An acyl carrier protein poses an awkward chemical problem for a binder. This one, from Paenibacillus, offers a site where greasy helical side chains sit beside acidic loops, so a partner has to cover hydrocarbon without stranding carboxylates away from water. The structures and binding outcomes here were all predicted by computation, and none was measured.

Target sequence: MDDRKWILNELRTLITENLELEAPEALDESMRLYDDLQIDSIMVLQLMVYIEEVFQVSLPDEGVDPEHFLTIGSLAELIESFRRTAV

Starting nanobody: QVQLVESGGGSVQAGGSLRLSCAASGNTFMGEVMGWFRQAPGKEREGVAALSWDNPPTYYADSVKGRFTVSLDNAKNTVYLQMNSLKPEDTALYYCAALFGLGGPGKPGEILKVYWGQGTQVTVSA

Predicted starting complex, target first:
Amino acid sequence: MDDRKWILNELRTLITENLELEAPEALDESMRLYDDLQIDSIMVLQLMVYIEEVFQVSLPDEGVDPEHFLTIGSLAELIESFRRTAV
Amino acid sequence: QVQLVESGGGSVQAGGSLRLSCAASGNTFMGEVMGWFRQAPGKEREGVAALSWDNPPTYYADSVKGRFTVSLDNAKNTVYLQMNSLKPEDTALYYCAALFGLGGPGKPGEILKVYWGQGTQVTVSA
């Protein structure tokens, strides 16, 4: 889980620095983006933009399943999957 | 297919104002969230301002609060960024973005996708 732990750490930094929101010292994968972290629809737009830059991945042209933006865990899974398919 | 076209950029002296426009073309409606991003030379792209169908709130980066106002005109499928009290630090390429597919935060729905305009340059001289 070293890659997963790094993704969670980078997500926390992104949330606090780029989104300018508060976050706990360590993210828990069960945390809900909206209910627990106050990441609303406006912040989802920003999140999608910053994820590509921070993790150096490209989200698909056809888009992504919004269920990936429900929890920290589901978001981390999305990021992991695109990092594994990067060439 | 969604096409976004930014306009209204240009050169202005510090303290001046500009209004950027972002028009959605074709028979498309505006996205569920419309946002403005900017990228200065040698810097990463950053969010500036946004608004959503989740009335309210709007979003503003701390660096532009009180100076910039985002608004929309549904009849024209256009979102605006009114930029007042401009500073040299505001110099950047400004992009409009539209997010589709949310159906509301935390709701399963359609595919999430972001559409981009090509950018409009804003230059603020001291």
């Amino acid at each position: 889980m070293d890659d997963r732990k790094w993704i969670l750490n980078e997500l926390r930094t992104l949330i606090t620095e780029n989104l300018e929101l508060e976050a706990p010292e360590a993210l828990d994968e069960s945390m809900r983006l909206y209910d627990d972290l106050q990441i609303d629809s406006i912040m989802v737009l920003q999140l999608m933009v910053y994820i590509e830059e921070v993790f150096q991945v490209s989200l698909p042209d056809e888009g992504v399943d919004p269920e990936h933006f429900l929890t920290i865990g589901s978001l981390a899974e999305l990021i992991e999957s695109f990092r594994r398919t990067a060439v | 297919q969604v096409q976004l076209v930014e306009s209204g950029g240009g050169s202005v002296q510090a303290g001046g104002s500009l209004r950027l426009s972002c028009a959605a073309s074709g028979n498309t409606f505006m996205g569920e969230v419309m946002g403005w991003f900017r990228q200065a030379p040698g810097k990463e792209r950053e969010g500036v301002a946004a608004l959503s169908w989740d009335n309210p709130p709007t979003y503003y980066a701390d660096s532009v609060k009180g100076r910039f106002t985002v608004s929309l005109d549904n009849a024209k499928n256009t979102v605006y960024l009114q930029m007042n009290s401009l500073k040299p630090e505001d110099t950047a390429l400004y992009y409009c973005a539209a997010l589709f597919g949310l159906g509301g935060p935390g709701k399963p729905g359609e595919i999430l996708k972001v559409y981009w305009g090509q950018g409009t340059q804003v230059t603020v001289s001291a």

Numbering runs sequentially along each chain, without an antibody scheme. Swapped residues are always the binder's, and the residues they touch are the target's. The nanobody began by laying its CDRs and framework across the target's S41 to Y50 helix, with CDR3 reaching the loop around V64. It served as the first lead.

## Mutant 1

The swaps were L99Y, G101M and I111W, all in CDR3. L99 had rested on V44 and L45, G101 had grazed P66, and I111 had covered G63 and V64. As a result of these swaps, predicted affinity fell. Y99 added a hydrogen bond to the S41 backbone and W111 reached D65, but L102 lost S41 and L112 lost its packing on V64. The extra bulk may have displaced its neighbors.

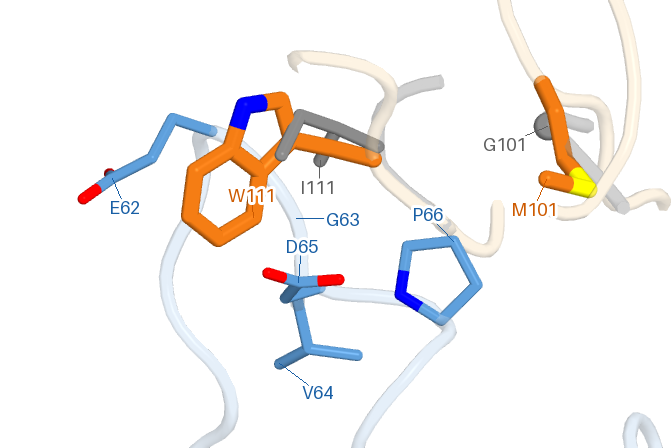
I111W and G101M beside target E62 to P66, with old side chains gray, new ones orange and target residues blue. In every panel, a dashed line is a polar contact in that particular model; the text follows the consensus of the predictions, so the two can differ.

## Mutant 2

Next came A97Y, P105W and L112I. A97 had skimmed L45 and P105 had no stable partner, while L112 had nestled among M48, V64, P66 and F69, its backbone hydrogen-bonded to that of V64. The predicted effect on binding was severely detrimental. No reliable pose emerged, so I could only suspect that isoleucine's branching or the new rings fitted badly.

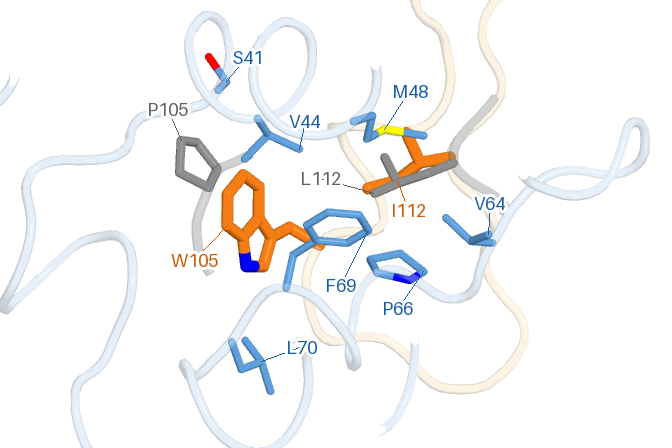
L112I and P105W with target M48, V64, P66 and F69.

## Mutant 3

The binder was changed by S52L, where the CDR2 serine had lain against I42, and again by L99Y over V44 and L45 and G101M near P66. What followed for predicted binding was a major impairment. The complex could not be modelled with confidence. The pair shared with mutant 1 seemed suspect, though S52L may have added crowding.

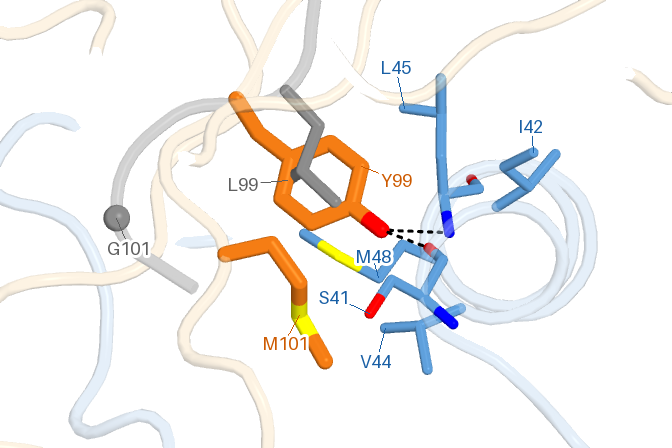
L99Y and G101M near target S41, V44, L45 and M48.

## Mutant 4

This mutant combined F29D and M34Y in CDR1 with I111V. F29 had made no lasting contact, M34 had brushed L45, and I111 had lain on G63 and V64. With these swaps, predicted affinity was gained, and all three passed into the current lead. The new residues kept essentially the old contacts, and Y59 slipped off I42, so the contacts did not explain the gain.

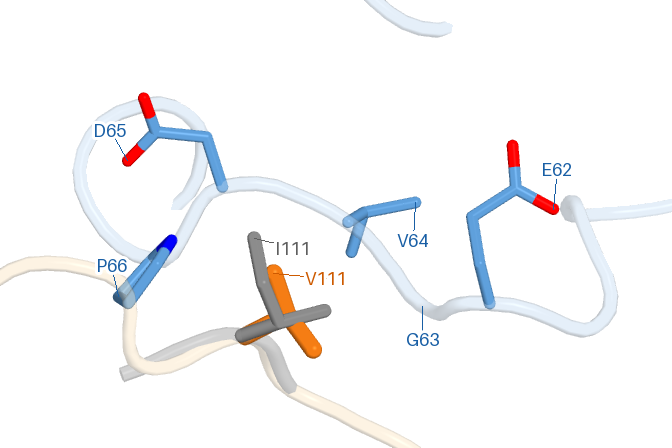
I111V against target G63 and V64.

## Mutant 5

Here the swaps were S52D, L102F and G106R. S52 had touched I42, L102 had touched S41, and G106 had no regular partner. The computed effect on binding was neutral, so the lead stood. D52 hydrogen-bonded to S41, F102 extended to V44, R106 grazed E67, and Y59 regained I42. Perhaps the cost of stripping water from the aspartate offset these additions.

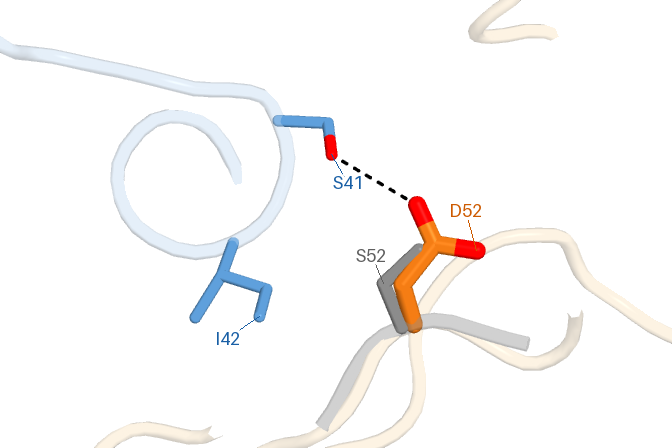
S52D beside target S41 and I42.

## Mutant 6

The lead was altered by N55Q, P57S and A97R. N55 had been free of steady contact, while P57 and A97 had just reached I42 and L45, respectively. Predicted binding was impaired. R97 lay along L45 and V49 and formed a salt bridge with E52, but K113 lost its hold on D61 and shifted to E62. Fitting a long, charged side chain over the greasy helix may have cost more than the bridge returned.

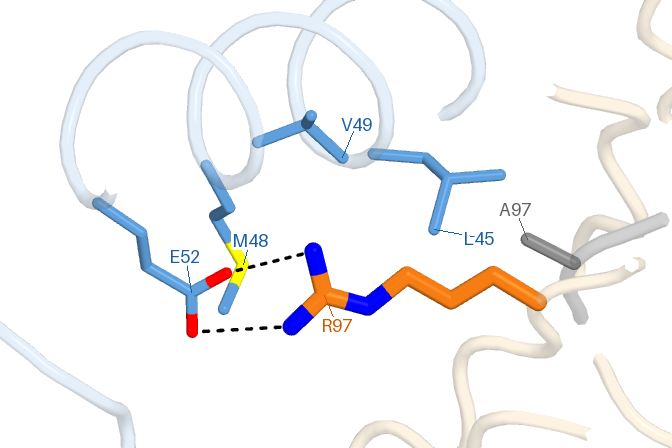
A97R with target L45, V49 and E52.

## Mutant 7

Y34G removed a ring that had skimmed L45, L99M replaced the leucine on V44 and L45, and L112Y replaced the one on M48, P66 and F69. As a result, modelled affinity dropped. M99 and Y112 kept those partners, and Y112 added V44. The contacts left the loss unexplained, although glycine could have loosened CDR1.

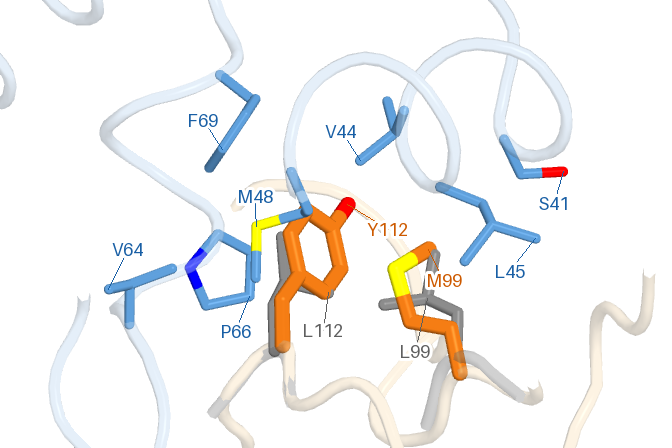
L112Y and L99M against target V44, L45, M48, P66 and F69.

## Mutant 8

S52D, at the I42 contact, returned with N55S and G103Y, at positions with no steady partner. The effect on predicted binding was neutral, and none was kept. Y103 spread over D40, S41, V44 and F69 and hydrogen-bonded to the F69 backbone. P105 met the target's Y34, while L102 left S41. A wider footprint apparently did not suffice.

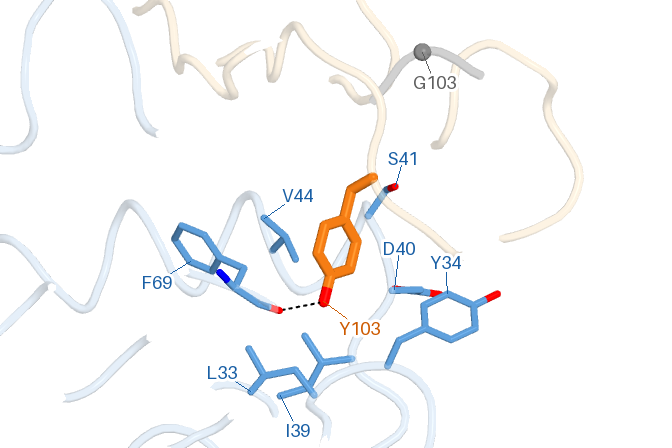
G103Y near target D40, S41, V44 and F69, with the old binder laid onto the new pose.

## Mutant 9

The binder took L51R, L99N and K113E. L51 had grazed I42, L99 had covered V44 and L45, and K113 had hydrogen-bonded to the D61 backbone. What followed was a steep predicted impairment, with no trustworthy pose. Asparagine would suit that hydrocarbon poorly, and glutamate would face an acidic loop, so either could have contributed.

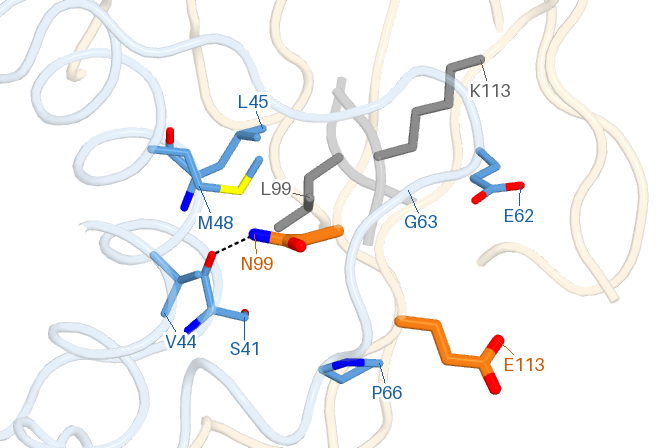
L99N and K113E with target V44, L45, E62 and G63.

## Mutant 10

The swaps were G35K, Y59F and L99I. G35 had sat just off L45, Y59 had hydrogen-bonded to E20 while lying on M43 and Q46, and L99 had met V44 and L45. With them, much of the predicted affinity was lost. No dependable complex appeared. Phenylalanine lacks the hydroxyl for E20, and lysine may not have fitted in glycine's space.

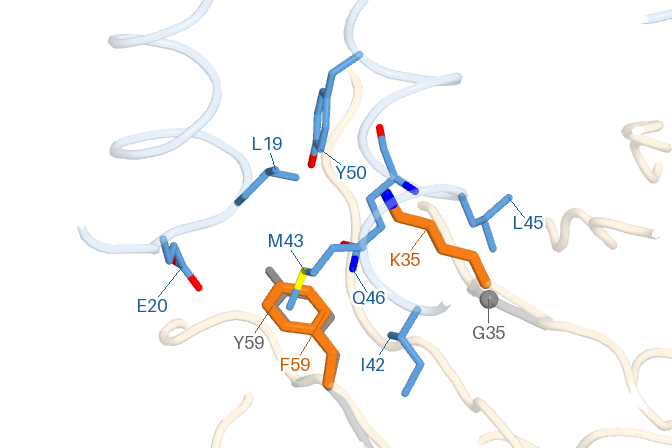
Y59F and G35K near target E20, M43, L45 and Q46, with the mutant laid onto the earlier design's pose.

## Mutant 11

P57S, G101L and P105E changed the margins: P57 had brushed I42, G101 had brushed P66, and P105 had no stable contact. The predicted effect on binding was favorable, and this became the current lead. The new residues remained peripheral, with S57 also grazing D40, but L99 now reached M48 while L102 left S41. CDR3 may have settled better onto the helix, though no single swap could be credited.

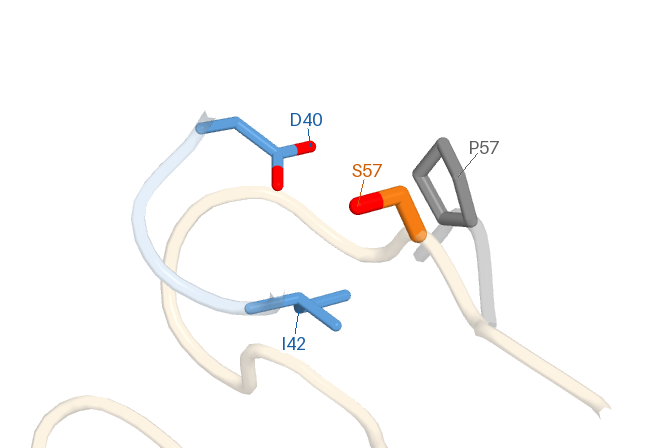
P57S beside target D40 and I42.

## Mutant 12

The new lead was changed by T58G, L112V and V114T. T58 had skimmed I42, L112 had engaged M48, P66 and F69, and V114 had rested on L45 and M48. A large impairment was predicted. V112 kept its partners, but T114 lost L45, L99 lost M48, and Y59 lost its bond to E20. A shorter side chain and a more polar one probably covered the hydrophobic patch less well.

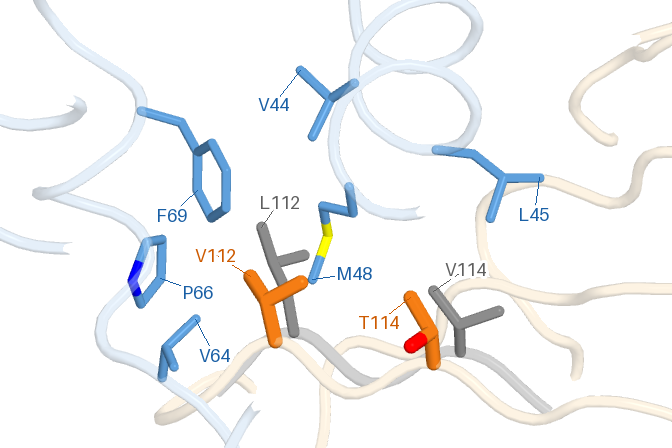
L112V and V114T with target L45, M48, P66 and F69.

## Mutant 13

L112V, at the same M48, P66 and F69 contact, came with S57A and L99E. S57 had grazed D40 and I42, and L99 had spanned V44, L45 and M48. As a result, computed affinity fell sharply. E99 hydrogen-bonded to the L45 backbone but gave up V44 and M48, and Y59 again lost its E20 bond. Burying a carboxylate against hydrocarbon was a likely penalty.

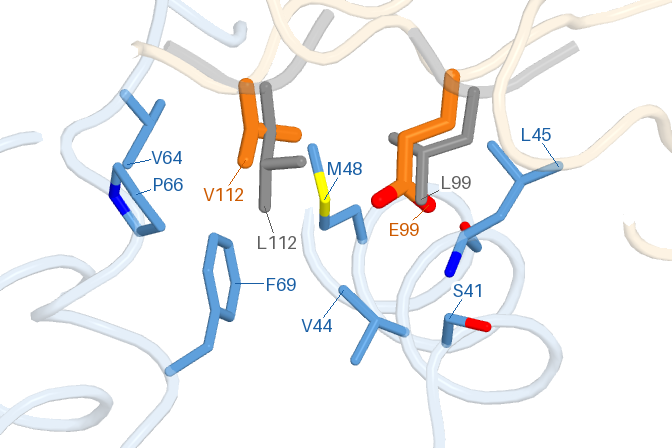
L112V and L99E against target V44, L45, M48 and F69.

## Mutant 14

The swaps were Y34T, V111P and V114I. Y34 had brushed L45, V111 had covered G63 and V64, and V114 had met L45 and M48. Their modelled effect on binding was detrimental. I114 kept its partners, but P111 traded V64 for E62, and L99 lost V44. Proline's constrained backbone may have shifted CDR3.

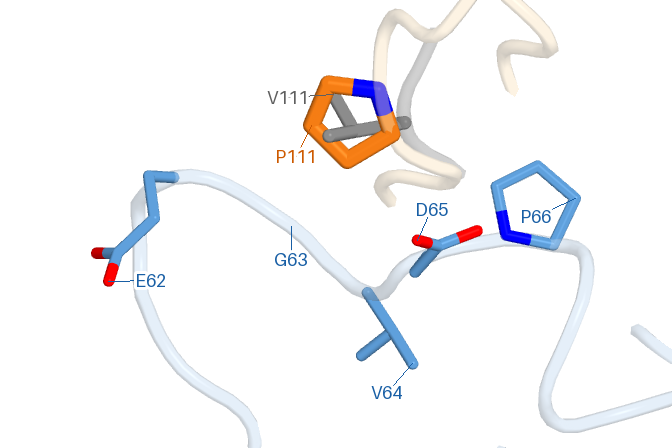
V111P along target E62, G63 and V64.

## Mutant 15

The binder received S57K near D40 and I42, L99K over V44, L45 and M48, and L112K against M48, P66 and F69. What followed for predicted binding was severe impairment, without a credible pose. Acidic as the target is, positions 99 and 112 faced hydrocarbon, where lysine's charge probably found no compensation.

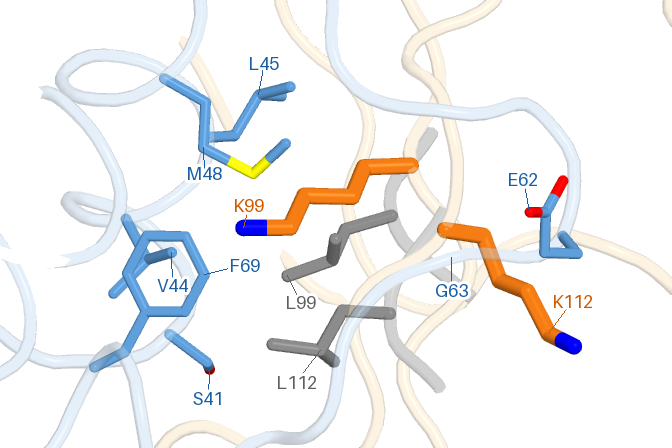
L112K and L99K near target V44, L45, M48 and F69.

## Mutant 16

This one carried V33F, L99W and E110M. V33 had touched S41, I42 and L45, L99 had bridged V44, L45 and M48, and E110 had skirted V64 to P66. With these swaps, predicted affinity dropped steeply. F33 kept its partners, but W99 held only L45, F37 lost L45, and Y59 lost M43 and its E20 bond. The larger rings plausibly wedged the surfaces apart.

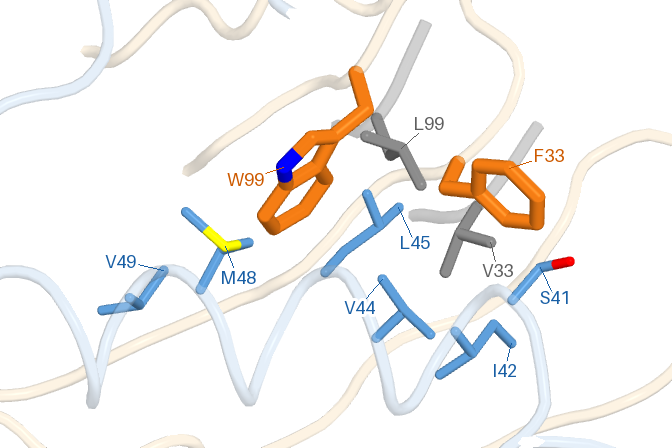
V33F and L99W over target S41, I42, V44, L45 and M48.

## Mutant 17

A98R replaced an alanine just reaching L45, L99G removed the side chain on V44, L45 and M48, and V111L enlarged the one on G63 and V64. The predicted effect was strongly detrimental. With no secure pose to inspect, I suspected the cavity at 99 or the new charge beside it.

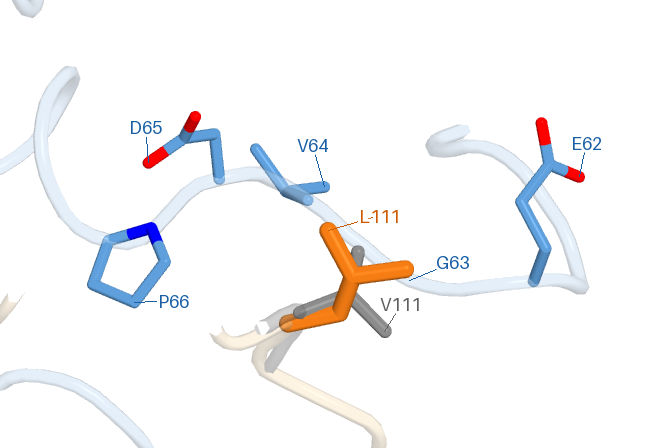
V111L beside target G63 and V64.

## Mutant 18

The lead was modified by A50M, Y59N and A98N. A50 and A98 had lightly touched I42 and L45, respectively, while Y59 had lain across I42, M43 and Q46 and bonded to E20. Predicted binding suffered heavily. M50 gained packing on I42 and Q46, but N59 only grazed them, and N98 had no steady partner. Asparagine was probably too short to replace the ring and its hydroxyl.

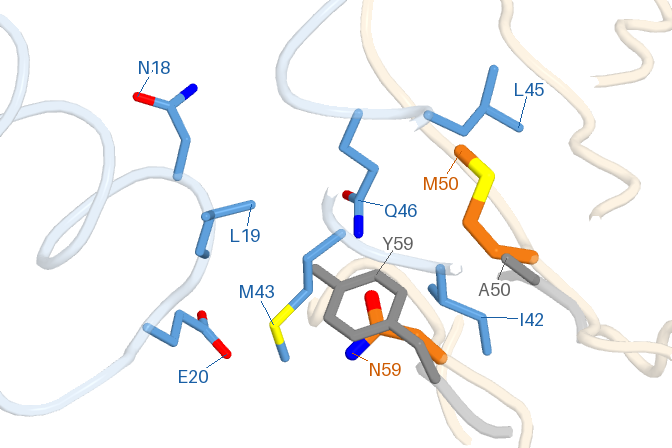
Y59N and A50M with target E20, I42, M43 and Q46.

## Mutant 19

G35S and A97T changed residues that had skimmed L45, and V111W changed the contact with G63 and V64. As a result, predicted affinity was neither gained nor lost, and the lead stood. S35 hydrogen-bonded to Q46 and W111 reached D65, but Y59 lost Q46, and L99 lost V44 and M48. The gains and losses may have cancelled.

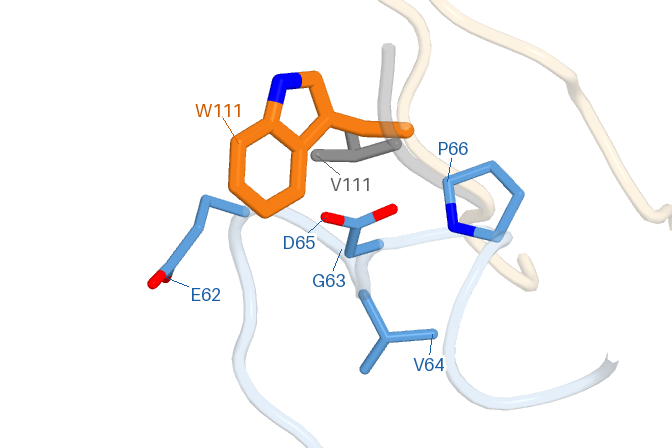
V111W against target G63, V64 and D65.

## What the target wants

The best design was mutant 11, carrying F29D, M34Y, P57S, G101L, P105E and I111V. It was predicted to bind far better than the start, with moderate confidence in the modelled interface.

Final sequence: QVQLVESGGGSVQAGGSLRLSCAASGNTDMGEVYGWFRQAPGKEREGVAALSWDNPSTYYADSVKGRFTVSLDNAKNTVYLQMNSLKPEDTALYYCAALFLLGGEGKPGEVLKVYWGQGTQVTVSA

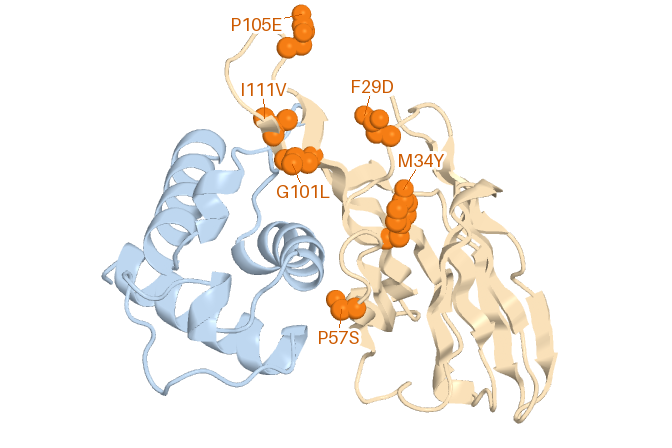
The whole final complex, with the target pale blue, the binder pale orange and side chains that differ from the start as orange spheres.

The predictions favored medium-sized aliphatic side chains over the target's hydrophobic patch: binder L99 on V44, L45 and M48, L112 on M48, P66 and F69, and V114 on L45 and M48. Every mutant that replaced one of these fared worse, although each also carried other swaps. Binder V33, F37 and W116 completed the cover of the helix.

Around that core, the favored design kept tyrosine at 59, with its ring on I42, M43 and Q46 and its hydroxyl toward E20. It also retained backbone hydrogen bonds from L112 to V64 and G47 to Y50, the bond from K113 to the D61 backbone, and a salt bridge from framework R45 to E53.

The predictions argued against charges, large rings or cavities over the center of the helix, and against adding contacts at the expense of existing ones. Improvement came with changes at the margins that left the core side chains in place.